# Substitutions in a minibinder against a putative tRNA methyltransferase

The target was a putative tRNA (cytidine(32)/guanosine(34)-2'-O)-methyltransferase from Parabasalia.

Target sequence: MEATASQRDTFYRAAKQEGWRARSAFKLIQVADHFRLFDNVTRVVDLCAAPGSWSQVCAQKLSKVPNSAIVAVDLQPMAPIPGVIQIRGDITSKETAQQVIDAMNGKKADLVISDGAPDVTGLHDLDEYMQSQLVFSAFNIACFMLREGGTFMAKIFTGRDIQDLYSSLSPFFETVTAMKPRASRVASLESFVVCQGFRLPEGYTPILTSDPQTDFEATSPLSPSFVAFGDLSGFDKAKDKIEW

Starting binder sequence: MIIAETKKGTSYRIIRELLDFLKKNYHVTKEYEFDKDGDLWEVYAVRKIENPDEVNVYVYVKL

All structures and effects on binding described here were computed, and none was measured.

## Glutamate in place of Met1, isoleucine in place of Leu18

The predicted interface with glutamate in place of Met1 and isoleucine in place of Leu18 was better than that of the starting binder. Neither terminal residue held a steady target contact. In the helix, Leu18 had packed against the target's Leu126 and Tyr129, whereas Ile18 kept only Tyr129 in a shifted pose. These contacts did not explain the gain. The candidate became the running best.

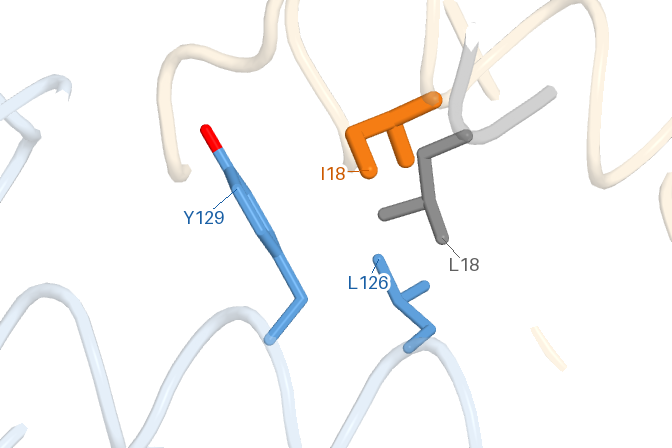
Isoleucine in place of Leu18 near Leu126 and Tyr129, with the old side chain gray, the new one orange and target residues blue. The close-ups each come from a single predicted structure, whose polar contacts are dashed; a bond that most other predictions lack is treated as absent in the text.

## Proline in place of Ile15, leucine in place of Phe21

Proline in place of Ile15 and leucine in place of Phe21 gave a probably better binder in the model. Loop residue Ile15 had only grazed the target's Tyr129, but Pro15 packed against it. In the helix, Leu21 retained Phe21's contact with the target's Asp125 and added Arg160, while the binder's Asn25 gained a hydrogen bond to Asp125. Proline may have steadied the loop, although its contribution was not isolated. Both substitutions were carried forward.

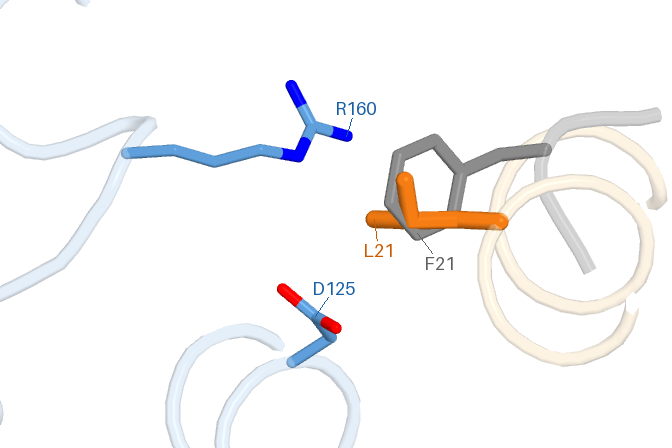
Leucine in place of Phe21, with the target's Asp125 and Arg160.

## Arginine in place of Leu21

The binder bearing arginine in place of Leu21 was predicted to engage the target about as tightly as the running best. Arg21 kept both packing partners and formed a salt bridge with the target's Asp161, but brought its positive charge close to the target's Arg160. Attraction and repulsion may have cancelled. The running best was unchanged.

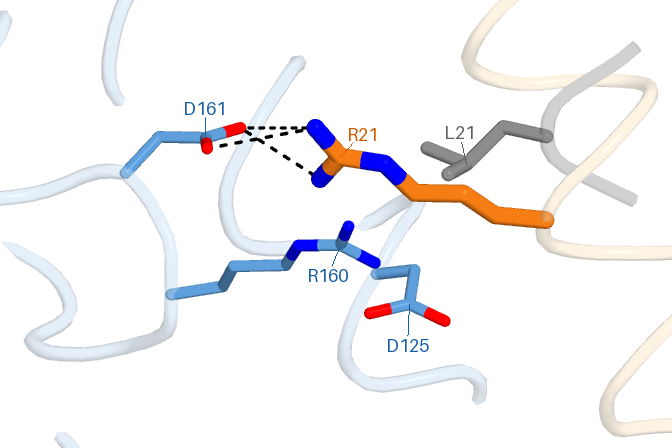
Arginine in place of Leu21, with the target's Asp125, Arg160 and Asp161.

## Asparagine in place of Leu22, isoleucine in place of Lys48

The form with asparagine in place of Leu22 and isoleucine in place of Lys48 was expected to grip the target less tightly. Helix position 22 lost its faint contact with the target's Leu123 and Leu126, while loop residue Ile48 added Leu123 to the existing Gly122 contact. The pose shifted and the binder's Leu21 lost both partners, suggesting that the helix sat less well. Neither substitution was kept.

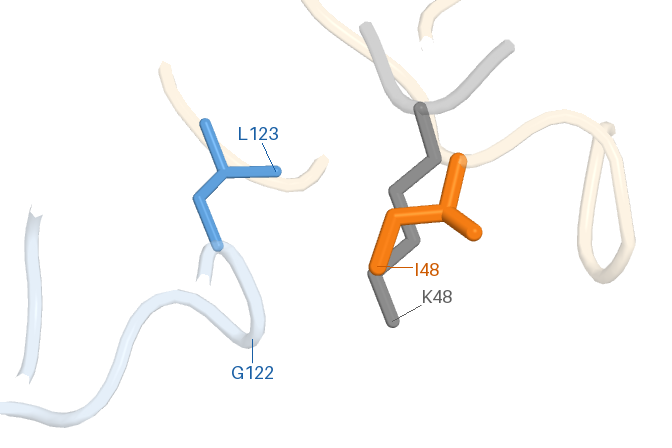
Isoleucine in place of Lys48, with the target's Gly122 and Leu123.

## Asparagine in place of Pro15, phenylalanine in place of Ile18

With asparagine in place of Pro15 and phenylalanine in place of Ile18, predicted binding was greatly diminished. Both original residues had rested against the target's Tyr129. The candidate could not be placed reliably on the target, so its contacts offered no explanation, and it was dropped.

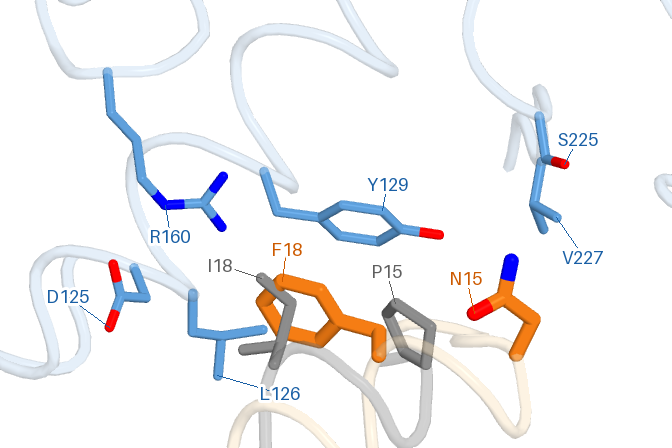
Asparagine in place of Pro15 and phenylalanine in place of Ile18, with target residues including Leu126 and Tyr129.

## Tyrosine in place of Arg13 and Lys48

Tyrosine in place of both Arg13 and Lys48 produced a computed loss in binding relative to the running best. On the second strand, Arg13 had formed a salt bridge with the target's Asp231 and a hydrogen bond with Gln213; uncharged Tyr13 instead packed against Phe226 in a shifted pose. The binder's Tyr48 only brushed the target's Gly122 and Leu123. Losing the charge pair was a plausible cause, and the candidate was set aside.

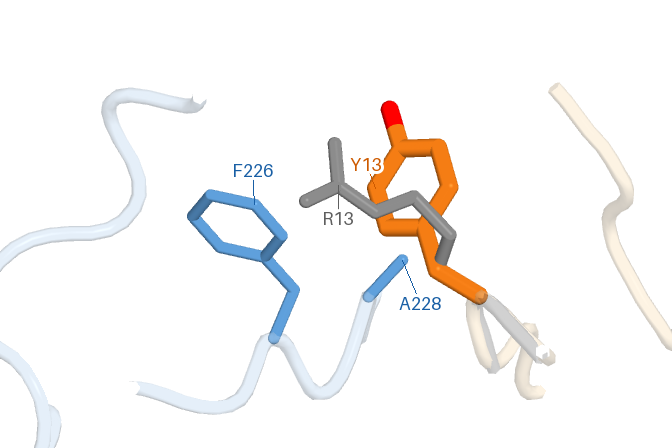
Tyrosine in place of Arg13 near the target's Phe226 and Ala228, with the old binder laid onto the new pose.

## Phenylalanine in place of Ile18, arginine in place of Phe34

The predicted interface with phenylalanine in place of Ile18 and arginine in place of Phe34 roughly equalled the running best, which was retained. The larger Phe18 reached the target's Asp125 and Leu126 as well as Tyr129, while Arg34, on the third strand, largely gave up packing against the target's Trp244. Phe18 could thus be accommodated, which cast suspicion on Asn15, or the combination, in its earlier pairing.

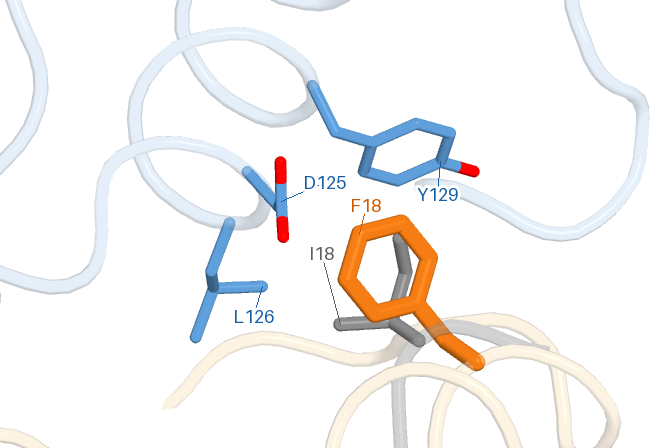
Phenylalanine in place of Ile18, with the target's Asp125, Leu126 and Tyr129.

## Valine in place of Ile14, glutamine in place of Lys48

Valine in place of Ile14 and glutamine in place of Lys48 were probably a neutral change in the model. Like isoleucine, the smaller loop residue Val14 packed against the target's Tyr129. Gln48 hydrogen-bonded to the backbone of the target's Gly122 and contacted Leu123, with no apparent net benefit. Neither was adopted.

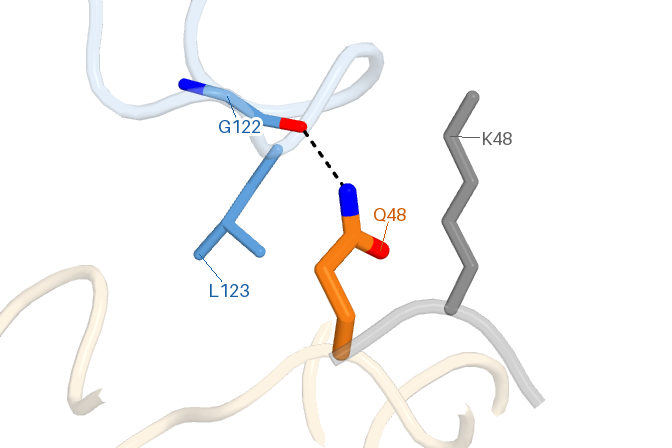
Glutamine in place of Lys48, with the target's Gly122 and Leu123.

## Arginine in place of Thr10 and Tyr12

The binder bearing arginine in place of both Thr10 and Tyr12 was predicted to engage the target less tightly. On the second strand, Arg10 exchanged a hydrogen bond to the target's Asp119 for a salt bridge. Tyr12 had bonded to the Asp119 backbone and packed against the target's Pro118, Met130 and Phe235; Arg12 kept only Met130. This largely nonpolar patch probably suited an aromatic ring better. The candidate was discarded.

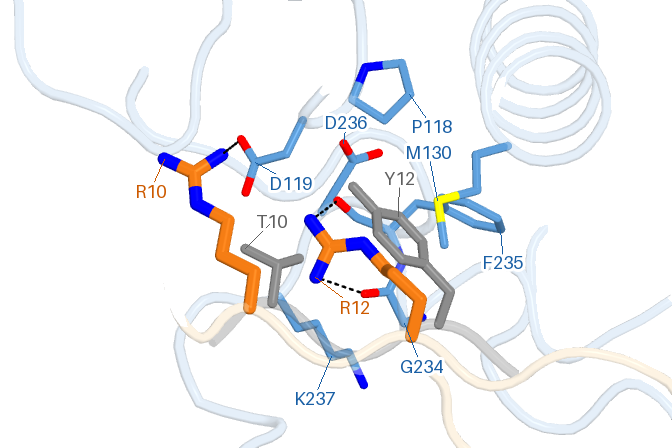
Arginine in place of Thr10 and Tyr12, with target residues including Pro118, Asp119, Met130 and Phe235.

## Valine in place of Phe34

The form with valine in place of Phe34 was expected to grip the target more tightly. Val34 scarcely reached the target's Trp244, but the binder's neighbouring Glu33 and Asp35 now packed against it, and Lys36 formed a backbone-to-backbone hydrogen bond with the target's Glu243. A small, strand-favouring residue may have let the target's tail lie closer. This candidate became the running best.

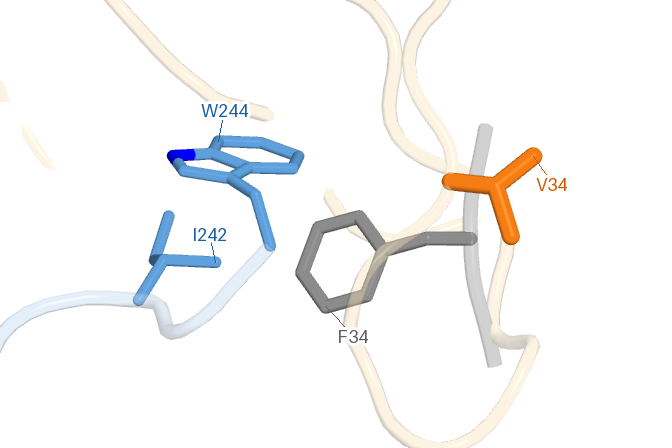
Valine in place of Phe34, with the target's Ile242 and Trp244.

## Arginine in place of Ile18

With arginine in place of Ile18, predicted binding was diminished. Arg18 still contacted the target's Tyr129 and added a salt bridge with Asp161, but the pose shifted and the binder's Lys8 and Tyr12 lost contacts with the target's Asp119. The new charge pair apparently did not repay these losses, and Ile18 was retained.

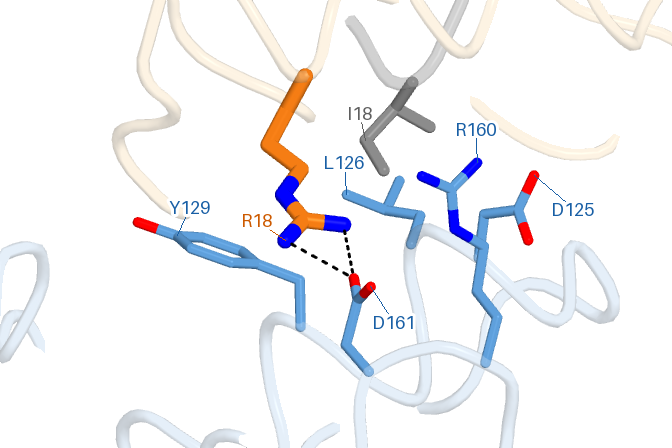
Arginine in place of Ile18, with target residues including Tyr129 and Asp161.

## Serine in place of Thr6, alanine in place of Glu17

Serine in place of Thr6 and alanine in place of Glu17 produced a computed loss in binding. On the first strand, Thr6 had packed against and hydrogen-bonded to the target's Asp119, whereas Ser6 only skimmed Thr121. The binder's Lys8, Thr10 and Tyr12 also lost Asp119 contacts. Helix position 17 had no steady contact in either form, so threonine's methyl group may have mattered more, perhaps by orienting the hydroxyl. Neither substitution was kept.

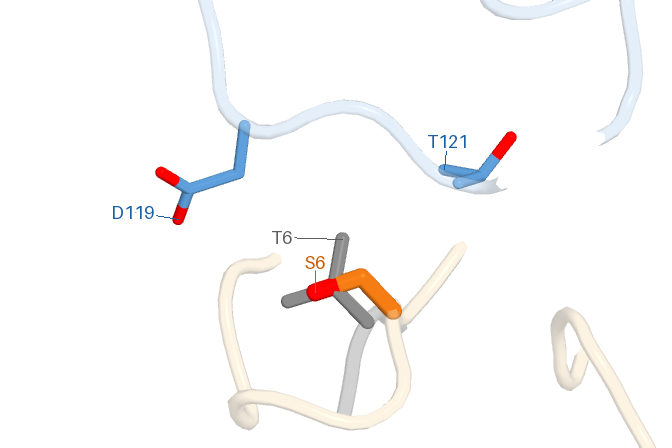
Serine in place of Thr6, with the target's Asp119 and Thr121.

## Lysine in place of Ile3, isoleucine in place of Pro15

The predicted interface with lysine in place of Ile3 and isoleucine in place of Pro15 was far worse than that of the running best. First-strand Ile3 had packed against the target's Ile242, and Pro15 against Tyr129. No dependable pose emerged, leaving the cause uncertain, particularly as the starting binder had accommodated Ile15. The candidate was dropped.

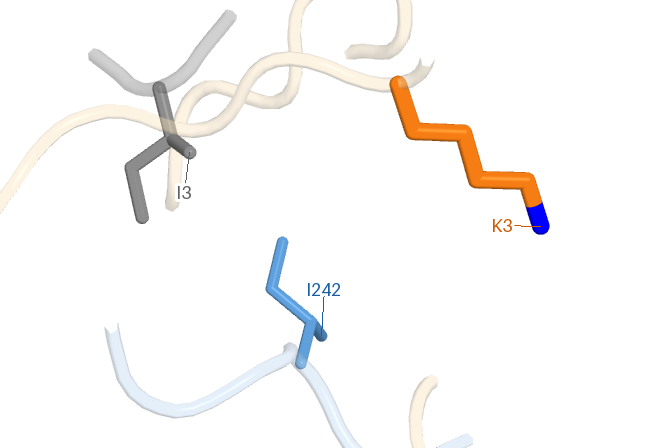
Lysine in place of Ile3 near the target's Ile242, with the variant laid onto the earlier design's pose.

## Phenylalanine in place of Glu33, threonine in place of Asn56

Phenylalanine in place of Glu33 and threonine in place of Asn56 gave a probably much poorer binder in the model. Phe33 preserved packing against the target's Trp244. On the fifth strand, Thr56 touched the target's Thr121 and Leu123 but lacked asparagine's hydrogen bond to the Thr121 backbone. The binder's Tyr26 also lost a hydrogen bond to the target's Asp125. These polar losses may have been responsible, and the running best stood.

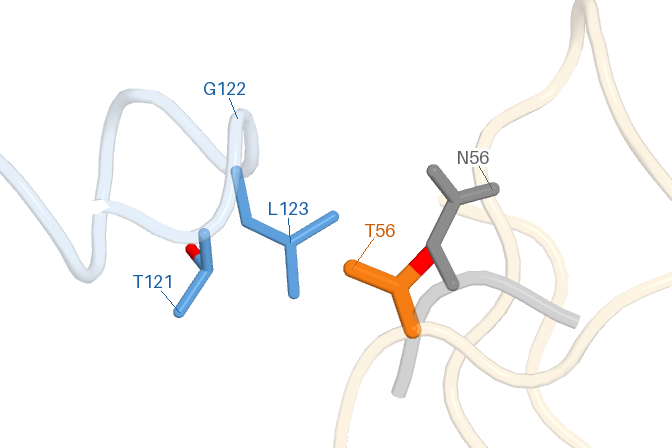
Threonine in place of Asn56, with the target's Thr121, Gly122 and Leu123.

## Histidine in place of Tyr26, tyrosine in place of Val34

The binder bearing histidine in place of Tyr26 and tyrosine in place of Val34 was predicted to engage the target less tightly. The shorter loop residue His26 kept its packing and its bond to the target's Asp125 side chain, but lost those to the His124 and Asp125 backbone. Tyr34 made no steady contact, and the tail contacts gained with valine disappeared. Either change could have contributed, and neither was kept.

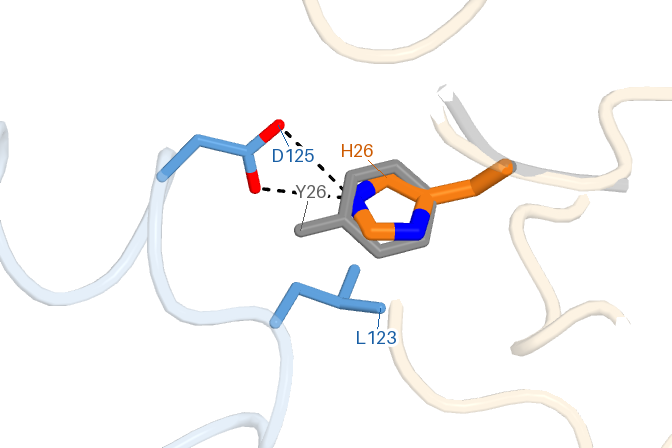
Histidine in place of Tyr26 near the target's Leu123 and Asp125, with the old binder laid onto the new pose.

## Lysine in place of Glu33, alanine in place of Val57

The form with lysine in place of Glu33 and alanine in place of Val57 was expected to grip the target more tightly. Lys33 still packed against the target's Trp244. Fifth-strand Val57 had touched the target's Thr121, Leu123 and Leu126; Ala57 kept only Thr121, while the binder's Ala4 gained Leu126. Reduced bulk may have allowed repacking, or lysine may have suited the target's acidic end. Both substitutions were carried forward.

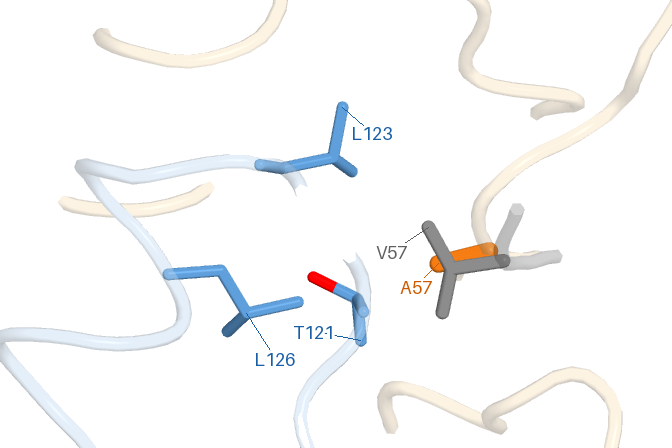
Alanine in place of Val57, with the target's Thr121, Leu123 and Leu126.

## What the predictions favored

That candidate was the best overall, with a confidently modelled interface and predicted binding far better than at the start. It carried Glu1, Pro15, Ile18, Leu21, Lys33, Val34 and Ala57.

Final binder sequence: EIIAETKKGTSYRIPREILDLLKKNYHVTKEYKVDKDGDLWEVYAVRKIENPDEVNAYVYVKL

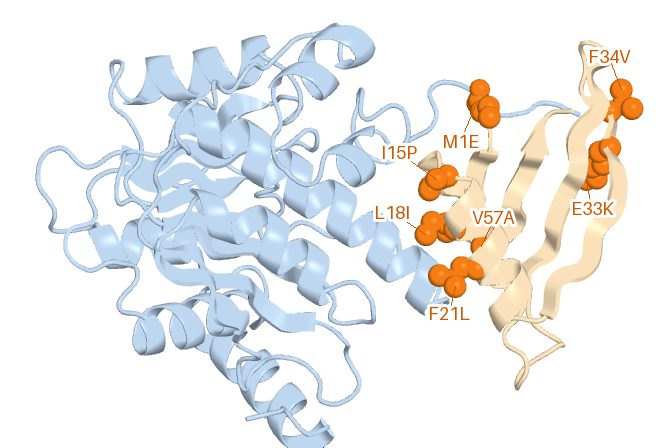
The final complex, with the target pale blue, the binder pale orange and side chains that differ from the start as orange spheres.

The predictions favored hydrogen-bond donors in the binder: Thr6 and Thr10 at the target's Asp119, Asn25 and Tyr26 at Asp125, and Asn56 at the Thr121 backbone. The binder's Lys8 and Arg13 supplied positive partners for the target's Asp119 and Asp231. Nonpolar surfaces suited an aromatic binder residue at position 12, against the target's Pro118 and Met130, and aliphatic residues at 14, 15 and 18, against Tyr129, with proline favored at 15. Valine at binder position 34 appeared to let its neighbours meet the target's Glu243 and Trp244.

Most substitutions were paired, so individual preferences remained tentative. With that caveat, the predictions argued against replacing Pro15, placing aromatic rings at position 34, putting arginine at 12 or 18, and giving up established hydrogen bonds for extra packing or a new salt bridge.